# Shaping a nanobody against a DUF2249 protein

The target is a DUF2249 domain-containing protein from Terasakiella: MTIKANNNYPCDGKIPEGWDLPELKDRVEIKDNCVFADLTGLSAPTPMVGTLKILEQLSTEQHFEGLYPHSPIQLFPHLNENGWSWEVLEKTPKGVTLKIFKESKTA

The starting nanobody, numbered sequentially rather than by an antibody scheme: DVQLQASGGGSVQAGGSLRLSCVASQNLSDDWILGWYRQVPGSQRERVALIQEGYIGYAGSVEGRFTISRDNAKNSIYLQMNNLKPEDSAVYYCRANEVRTYWGQGTQVTVSS

Backbone model:
């Protein structure tokens, strides 16, 4: 069993320049093309609003990884309407890590 | 590892219908992200439909014409495609994701004018 060779983990970069989300202070990390946010312990609507604001600021090469306390079902209509794809990267007792991205061109 | 076996493709005249099926090698609980994608050679793979925990979403180009469904007893995912158009011609792939992503081998849909 080798499923842990490339275990997903939080990005360790800096907060994106021009990011306007004080409610997510100290929760966002960026590494290369990955923007990560820990959205646990926040009250509605902050996880959804924060996610959508981050997605608006992603470059075309970046994707978002959000750690949510539960599957963020209320987010899905917004993702679908704006052409985002998503997948689960990890489930733990702490929550669910969701990758949100645009489909890449054919390899 | 999960194996997905897609079937139900074929040739049909514009306006026709097809039903795609995808059988999984194990149980797919409701929290799995299940979907159908399609791809024309040389183009980006496109998400067509997705189902997870009661949410169902469609690409705008197929909304109102396609219906995704699942049958947990048969470990199966379906895509009912009605009022097919030539631009729906593609290889269709089922996808399942829990913490890893699994793809079916694809099934060709060809819609003639």
């Amino acid at each position: 069993m080798t499923i842990k060779a490339n275990n997903n983990y939080p990005c360790d970069g800096k907060i994106p320049e021009g990011w306007d989300l004080p409610e997510l202070k100290d929760r966002v990390e960026i590494k290369d093309n990955c923007v990560f946010a820990d959205l646990t312990g926040l009250s509605a609507p902050t996880p959804m609003v924060g996610t959508l604001k981050i997605l608006e600021q992603l470059s075309t090469e970046q994707h978002f990884e959000g750690l949510y306390p539960h599957s963020p079902i209320q987010l899905f209509p917004h993702l679908n309407e704006n052409g985002w794809s998503w997948e689960v990267l990890e489930k733990t007792p702490k929550g669910v890590t969701l990758k949100i991205f645009k489909e890449s061109k054919t390899a | 590892d999960v194996q997905l076996q897609a079937s139900g493709g074929g040739s049909v005249q514009a306006g026709g219908s097809l039903r795609l099926s995808c059988v999984a090698s194990q149980n797919l609980s409701d929290d799995w992200i299940l979907g159908w994608y399609r791809q024309v050679p040389g183009s980006q793979r496109e998400r067509v439909a997705l189902i997870q925990e009661g949410y169902i979403g469609y690409a705008g180009s197929v909304e109102g014409r396609f219906t995704i469904s699942r049958d947990n007893a048969k470990n199966s995912i379906y895509l009912q495609m009605n009022n097919l158009k030539p631009e729906d011609s593609a290889v269709y792939y089922c996808r399942a994701n829990e913490v890893r992503t699994y793809w079916g081998q694809g099934t060709q849909v060809t819609v003639s004018s």

All structures and binding outcomes here are computed predictions, not laboratory measurements.

## CDR2 and its neighbouring loops

Predicted effect on affinity of Gly57→Ser with Tyr58→Lys in the binder: detrimental. Gly57 only grazes target Asn80, while Tyr58 hydrogen-bonds to it through the backbone. Lysine could keep such a bond, and the mutant cannot be placed reliably, so the cause is unclear. The parent sequence, meaning the best design so far, stays until a mutant improves on it.

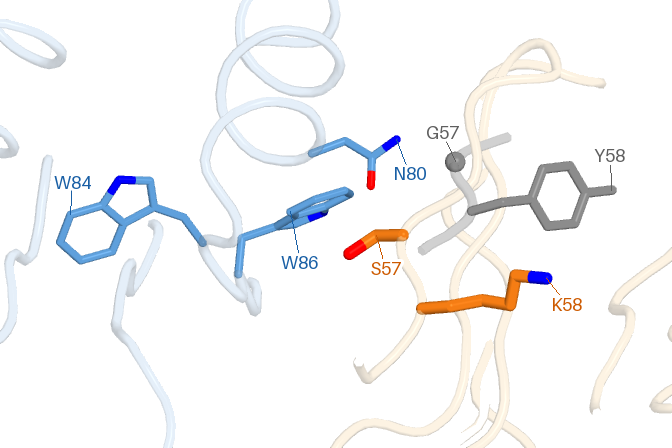
Gly57→Ser and Tyr58→Lys, with old side chains gray, new ones orange, and target Asn80, Trp84 and Trp86 blue. In every panel, a dashed line is a polar contact in that particular model; a bond that most other predictions lack is treated as absent in the text.

In our computational screen, Gly54→Asp with Asn97→Gln is predicted to weaken binding greatly. Gly54 has no steady target contact, whereas Asn97, in CDR3, rests against target Glu87 and hydrogen-bonds to the backbone of target Val88. No dependable complex emerges. Glycine may permit a loop shape that aspartate resists, but either change could be responsible.

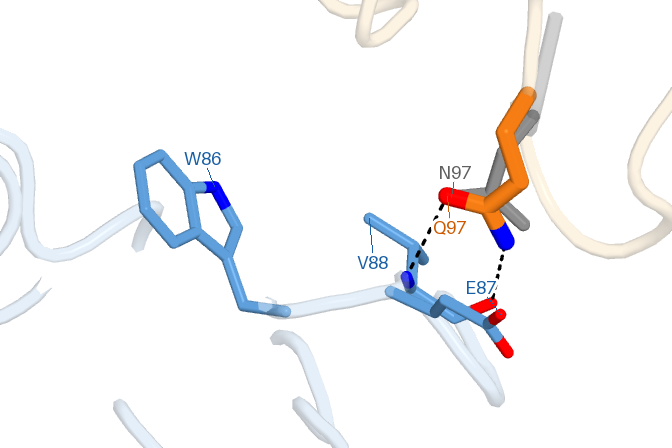
Asn97→Gln with target Trp86, Glu87 and Val88.

Glu53→Arg with Thr101→Tyr produces much looser predicted binding than the parent sequence. Glu53 lies against target Ile73, and Thr101 hydrogen-bonds to target Glu87. The new contacts are uncertain, but a reversed charge or a bulky ring could each disturb the fit.

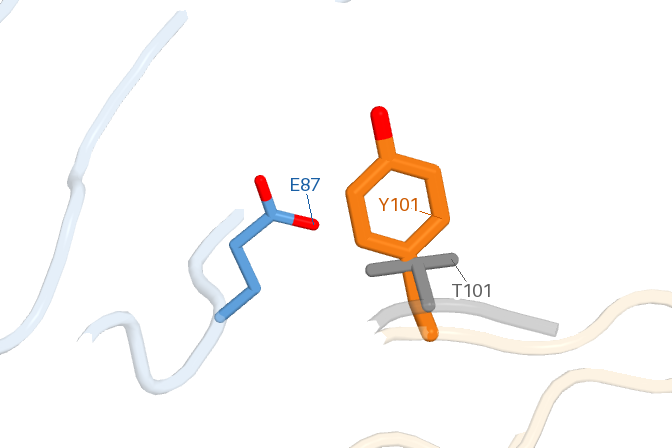
Thr101→Tyr with target Glu87.

Gln52→His yields a binder expected to grip the target more firmly. Histidine keeps glutamine's contact with target Phe76 and adds a hydrogen bond to target Trp86. Binder Tyr55 also gains packing and a hydrogen bond with target Asn80. A compact, polar ring seems to suit this aromatic patch, and His52 joins the parent sequence.

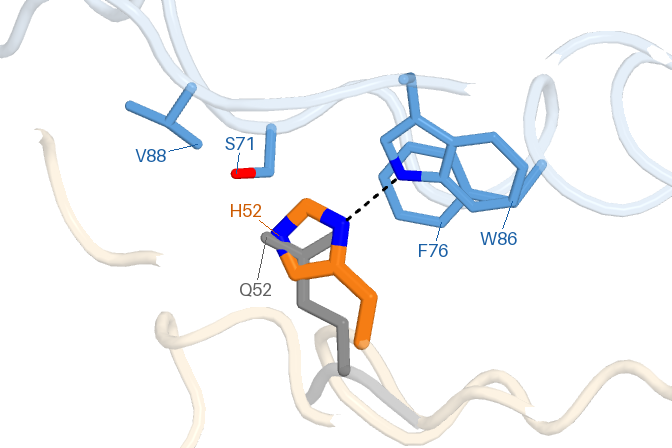
Gln52→His with target Ser71, Phe76, Trp86 and Val88.

Predicted effect on affinity of Asp31→Gln with His52→Tyr: strongly detrimental. Asp31, in CDR1, forms a salt bridge with target Lys91 that neutral glutamine cannot make. Tyrosine may also be too long to reproduce histidine's bond to target Trp86, although the modelled complex is too uncertain to tell.

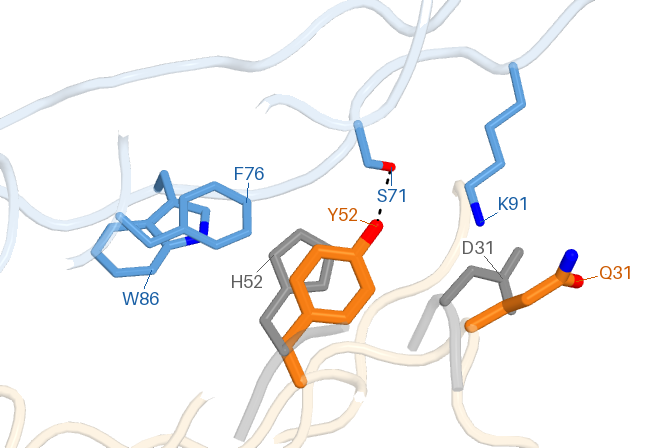
His52→Tyr and Asp31→Gln with target Ser71, Phe76, Trp86 and Lys91.

In our screen, His52→Trp with Glu53→Arg is predicted to weaken binding sharply. Tryptophan may crowd the space beside target Phe76 and Trp86. Arginine replaces a glutamate that now hydrogen-bonds to target Ser71 as well as touching Ile73. Both Arg53 mutants fare badly and lack a trustworthy placement, but neither isolates that change.

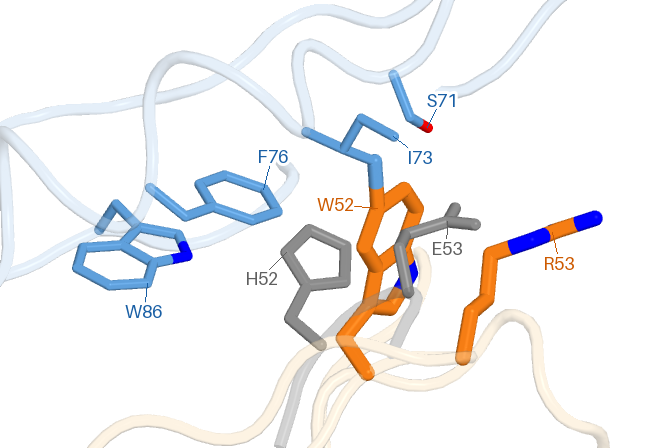
His52→Trp and Glu53→Arg with target Ser71, Ile73, Phe76 and Trp86.

## Around target Trp86 and Glu87

Leu50→Ile with Tyr55→Trp produces predicted binding about equivalent to the parent sequence's. Isoleucine still touches target Trp86, and tryptophan covers target Phe76, Pro77, Asn80 and Trp86 as tyrosine does, without the hydrogen bond to Asn80. Binder Arg95 gains a bond to the backbone of target Trp86, while binder Glu98 loses its salt bridge to target Lys91. These differences may cancel, and neither change is kept.

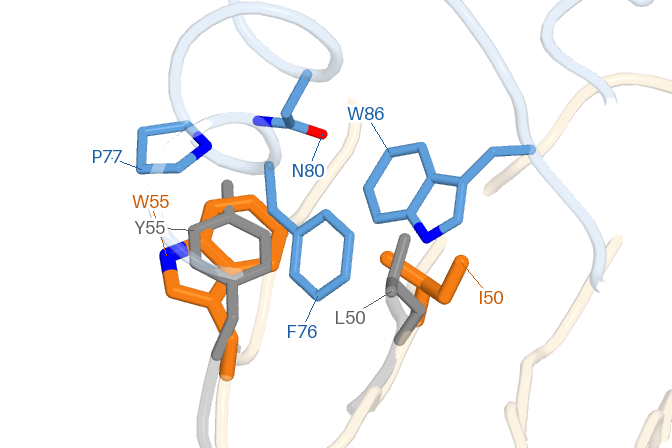
Tyr55→Trp and Leu50→Ile with target Phe76, Pro77, Asn80 and Trp86.

Asp31→Gln with Asn97→Thr yields a binder expected to grip far less firmly. The charge facing target Lys91 is again removed, and short, branched threonine may not reach the backbone of target Val88. Without a reliable structure, both explanations remain open.

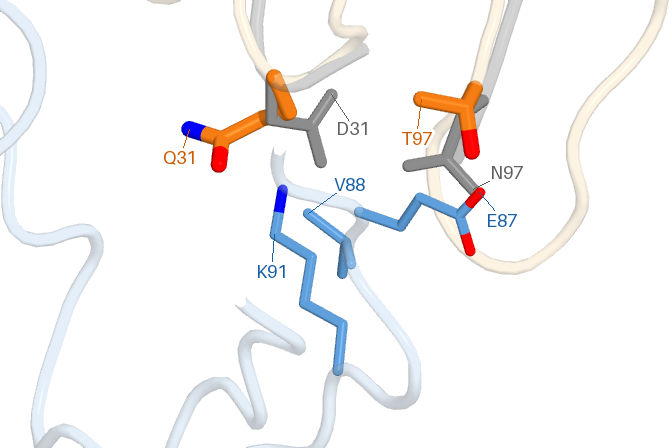
Asn97→Thr and Asp31→Gln with target Glu87, Val88 and Lys91.

Predicted effect on affinity of Ile33→Asp with Tyr55→Asp: strongly detrimental. Ile33 sits against target Trp86 and Glu87, and Tyr55 covers the patch around target Phe76. The mutant's position is unresolved, but burying carboxylates on largely nonpolar surface, one beside a glutamate, is probably costly.

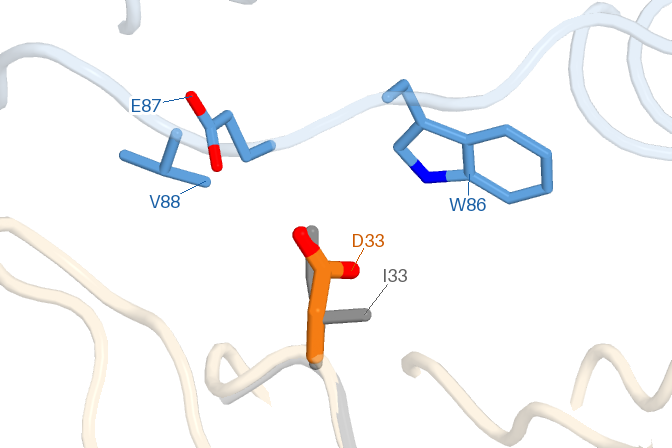
Ile33→Asp, laid onto the parent's pose, with target Trp86, Glu87 and Val88.

In our screen, Tyr55→Leu with Asn97→Phe is predicted to weaken binding greatly. The old residues hydrogen-bond to target Asn80 and the backbone of target Val88, respectively. Neither new side chain has a polar group, which may explain why no convincing complex forms.

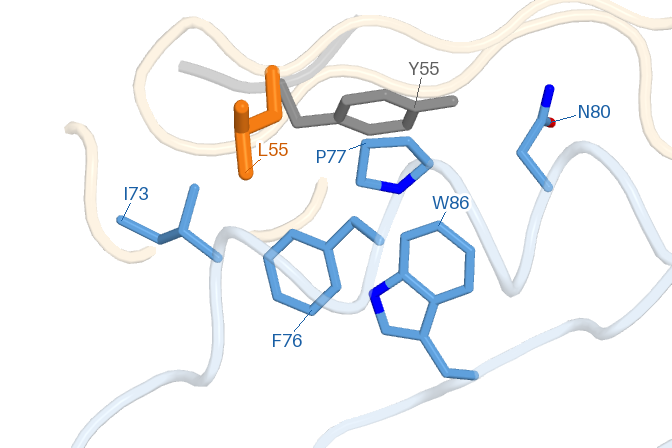
Tyr55→Leu, laid onto the parent's pose, with target Phe76, Pro77, Asn80 and Trp86.

Tyr58→Glu with Asn97→Asp produces much looser predicted binding. The new contacts cannot be assigned, though glutamate could in principle keep the backbone bond to target Asn80. Aspartate lacks the amide donor that likely serves target Val88, and target Glu87 may repel it.

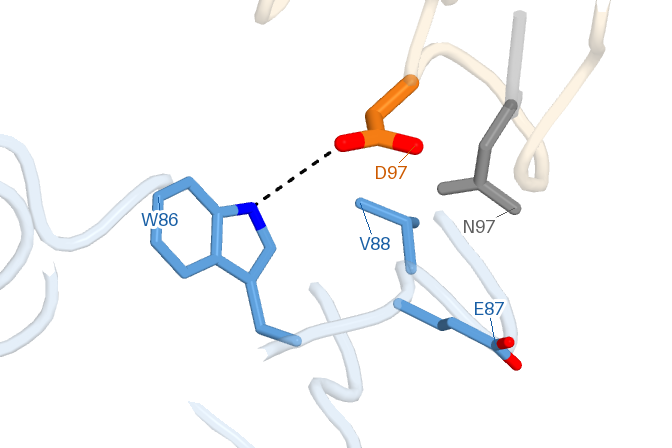
Asn97→Asp with target Trp86, Glu87 and Val88.

## The target strand around Val88 and the adjoining helix

Asn97→Gln with Arg100→Lys yields a binder expected to grip more firmly. Gln97 preserves the contact with target Glu87 and the bond to the backbone of target Val88, while neither residue at binder position 100 steadily touches the target. Binder Val99 gains contact with target Leu89, and binder Gln44 loses contact with target Ser104. These small differences do not clearly explain the gain. Both changes are carried forward. Since Gln97 is acceptable here, its earlier setback may reflect the accompanying Asp54 or the different parent.

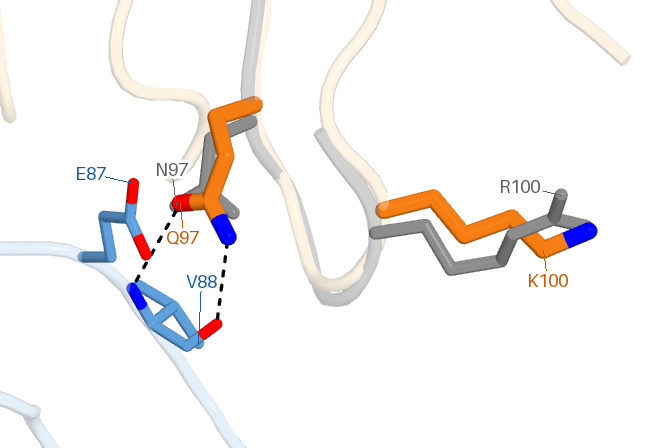
Asn97→Gln and Arg100→Lys with target Glu87 and Val88.

Predicted effect on affinity of Val99→Tyr with Lys100→Arg: detrimental. Valine touches only target Leu89, whereas tyrosine spreads from target Val88 to Lys91. Binder position 100 still has no steady partner. Binder Glu98 loses its packing and salt bridge with target Lys91, so the ring may gain surface at its neighbour's expense.

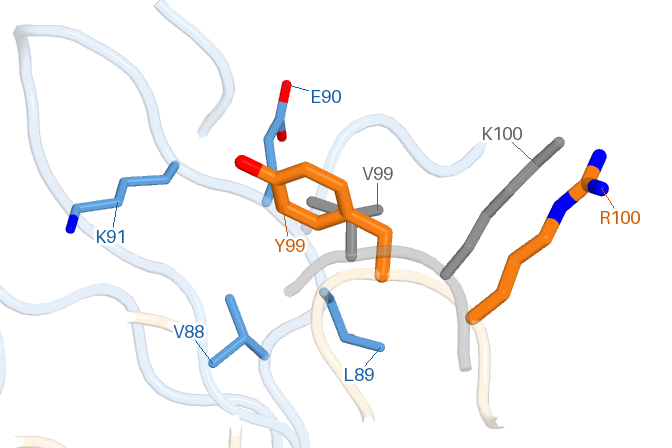
Val99→Tyr and Lys100→Arg with target Val88, Leu89, Glu90 and Lys91.

In our screen, His52→Leu with Tyr58→Arg is predicted to weaken binding severely. Leucine cannot replace histidine's hydrogen bond to target Trp86, and arginine adds charge at a position whose backbone meets target Asn80. The resulting geometry is uncertain, and either change may contribute.

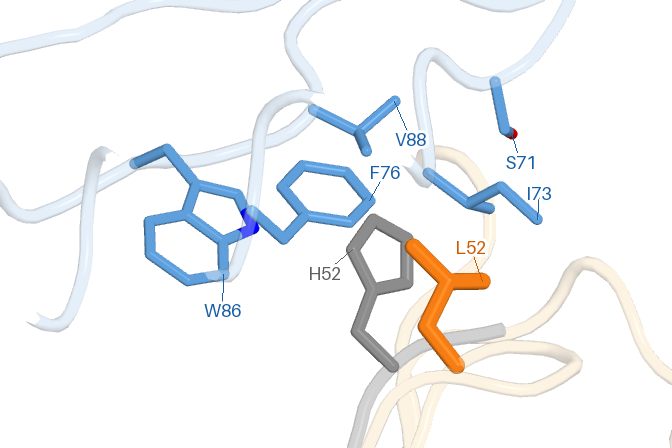
His52→Leu with target Ser71, Ile73, Phe76, Trp86 and Val88.

Glu98→Gln with Val99→Gly produces tighter predicted binding than the parent sequence. Position 98 trades its salt bridge with target Lys91 for packing against target Val88. Position 99 gives up target Leu89 and forms a backbone-to-backbone hydrogen bond with Val88, which binder Ile33 now touches too. Glycine's flexibility may let the loop settle against the strand, though neither change is tested alone. Both enter the parent sequence.

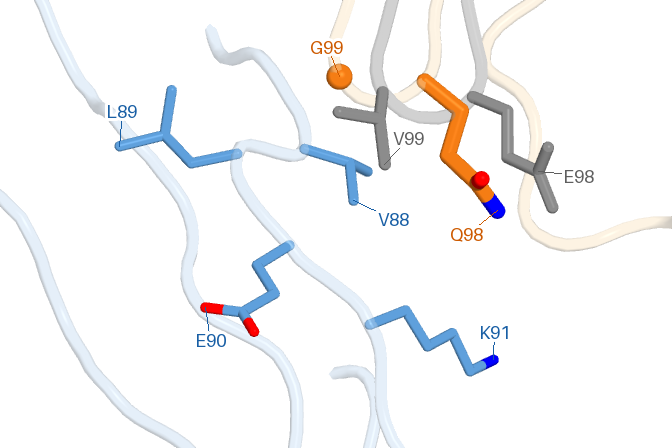
Val99→Gly and Glu98→Gln with target Val88, Leu89, Glu90 and Lys91.

## Where CDR1 and CDR3 meet the strand

Ile33→Tyr with Gln98→Asp yields a binder expected to grip far less firmly. Asp98 leaves target Val88 for a salt bridge with Lys91. Tyr33 keeps target Val88 but exchanges Trp86 and Glu87 for Phe76 and a hydrogen bond to Ser71. The whole binder shifts. Despite new bonds elsewhere, its Arg47 loses hydrogen bonds to target Asn80 and Trp84, and its His52 leaves target Phe76. The new contacts apparently cannot repay those losses.

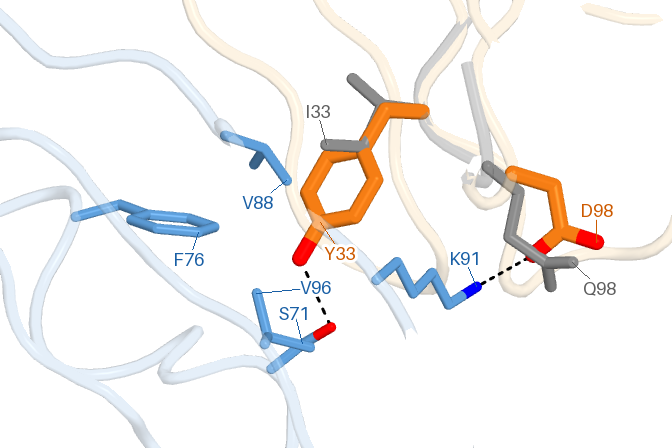
Ile33→Tyr and Gln98→Asp, with the old binder laid onto the new pose, and target Ser71, Phe76, Val88 and Lys91.

Predicted effect on affinity of Asp31→Arg: strongly detrimental. Arginine still touches target Lys91, but the salt bridge becomes a close pairing of positive charges. Binder Gln98 also loses contact with target Val88. This single change suggests that charge matters at position 31, consistent with both Gln31 mutants.

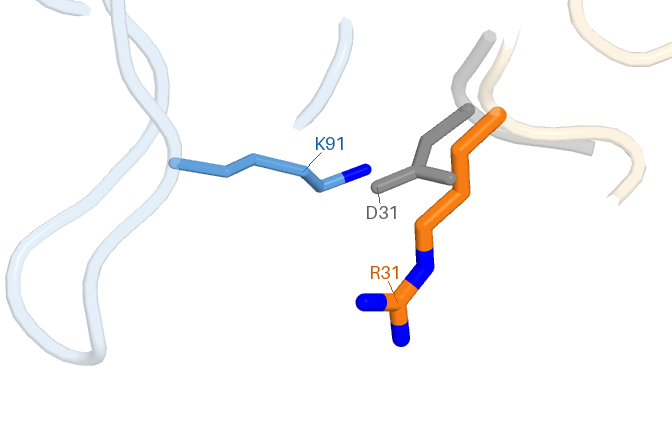
Asp31→Arg with target Lys91.

In our screen, Gln97→His is predicted to weaken binding greatly. Histidine stays against target Glu87 but loses glutamine's packing and hydrogen bond with target Val88. Binder Arg95 also loses its salt bridge to Glu87, and binder Gln98 and Glu53 lose packing against target Val88 and Ser71, respectively. The rigid ring probably cannot place a donor where an amide can.

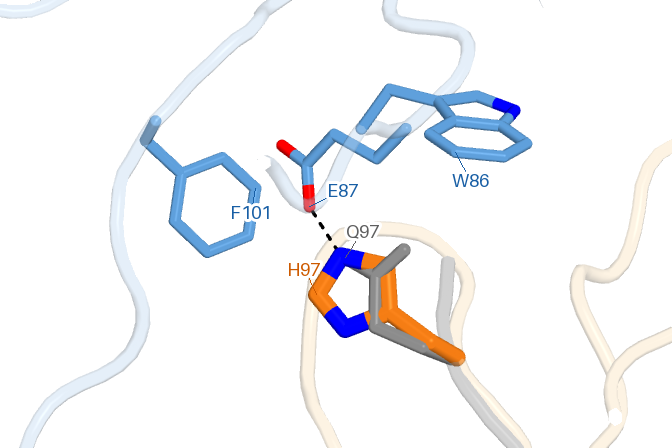
Gln97→His, with the old binder laid onto the new pose, and target Trp86, Glu87 and Phe101.

## The interface as a whole

The best design carries Gln52→His, Asn97→Gln, Glu98→Gln, Val99→Gly and Arg100→Lys. It is predicted to bind far better than the starting nanobody, and its interface is modelled with confidence.

Its sequence: DVQLQASGGGSVQAGGSLRLSCVASQNLSDDWILGWYRQVPGSQRERVALIHEGYIGYAGSVEGRFTISRDNAKNSIYLQMNNLKPEDSAVYYCRAQQGKTYWGQGTQVTVSS

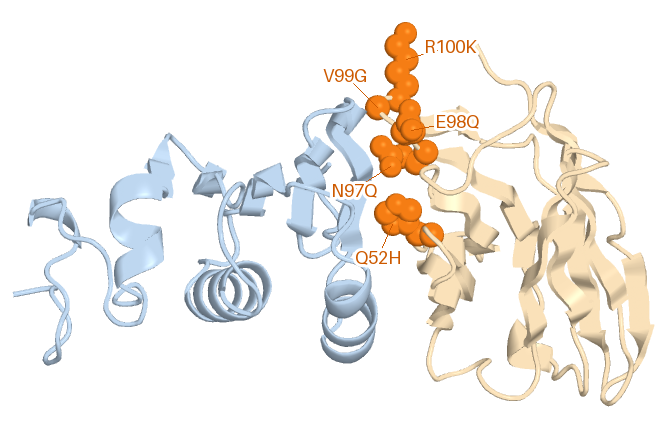
The final complex, with the target pale blue, the binder pale orange, and side chains that differ from the start as orange spheres.

On the target's aromatic patch, Phe76 and Trp86, the predictions favor packing combined with well-placed hydrogen bonds. Binder His52 supplies both and is the only improvement traced to a single change. Around it, the favored binders have aliphatic side chains at 33 and 50, an aromatic ring at 55 and glutamate at 53. Binder Arg47, Tyr55 and the backbone of Tyr58 hydrogen-bond to target Asn80.

Along the target strand, the predictions favor binder Asp31 opposite Lys91, binder Arg95 opposite Glu87, and an amide at binder position 97 bonding to the Val88 backbone. Binder Gln98 and Gly99, taken together, add further contact with Val88.

The predictions argue most directly against arginine at binder position 31 and histidine at 97. With less certainty, because the changes come in pairs, they also disfavor larger rings or leucine at 52, arginine at 53, acids at 33 or 55, and tyrosine at 33 or 99.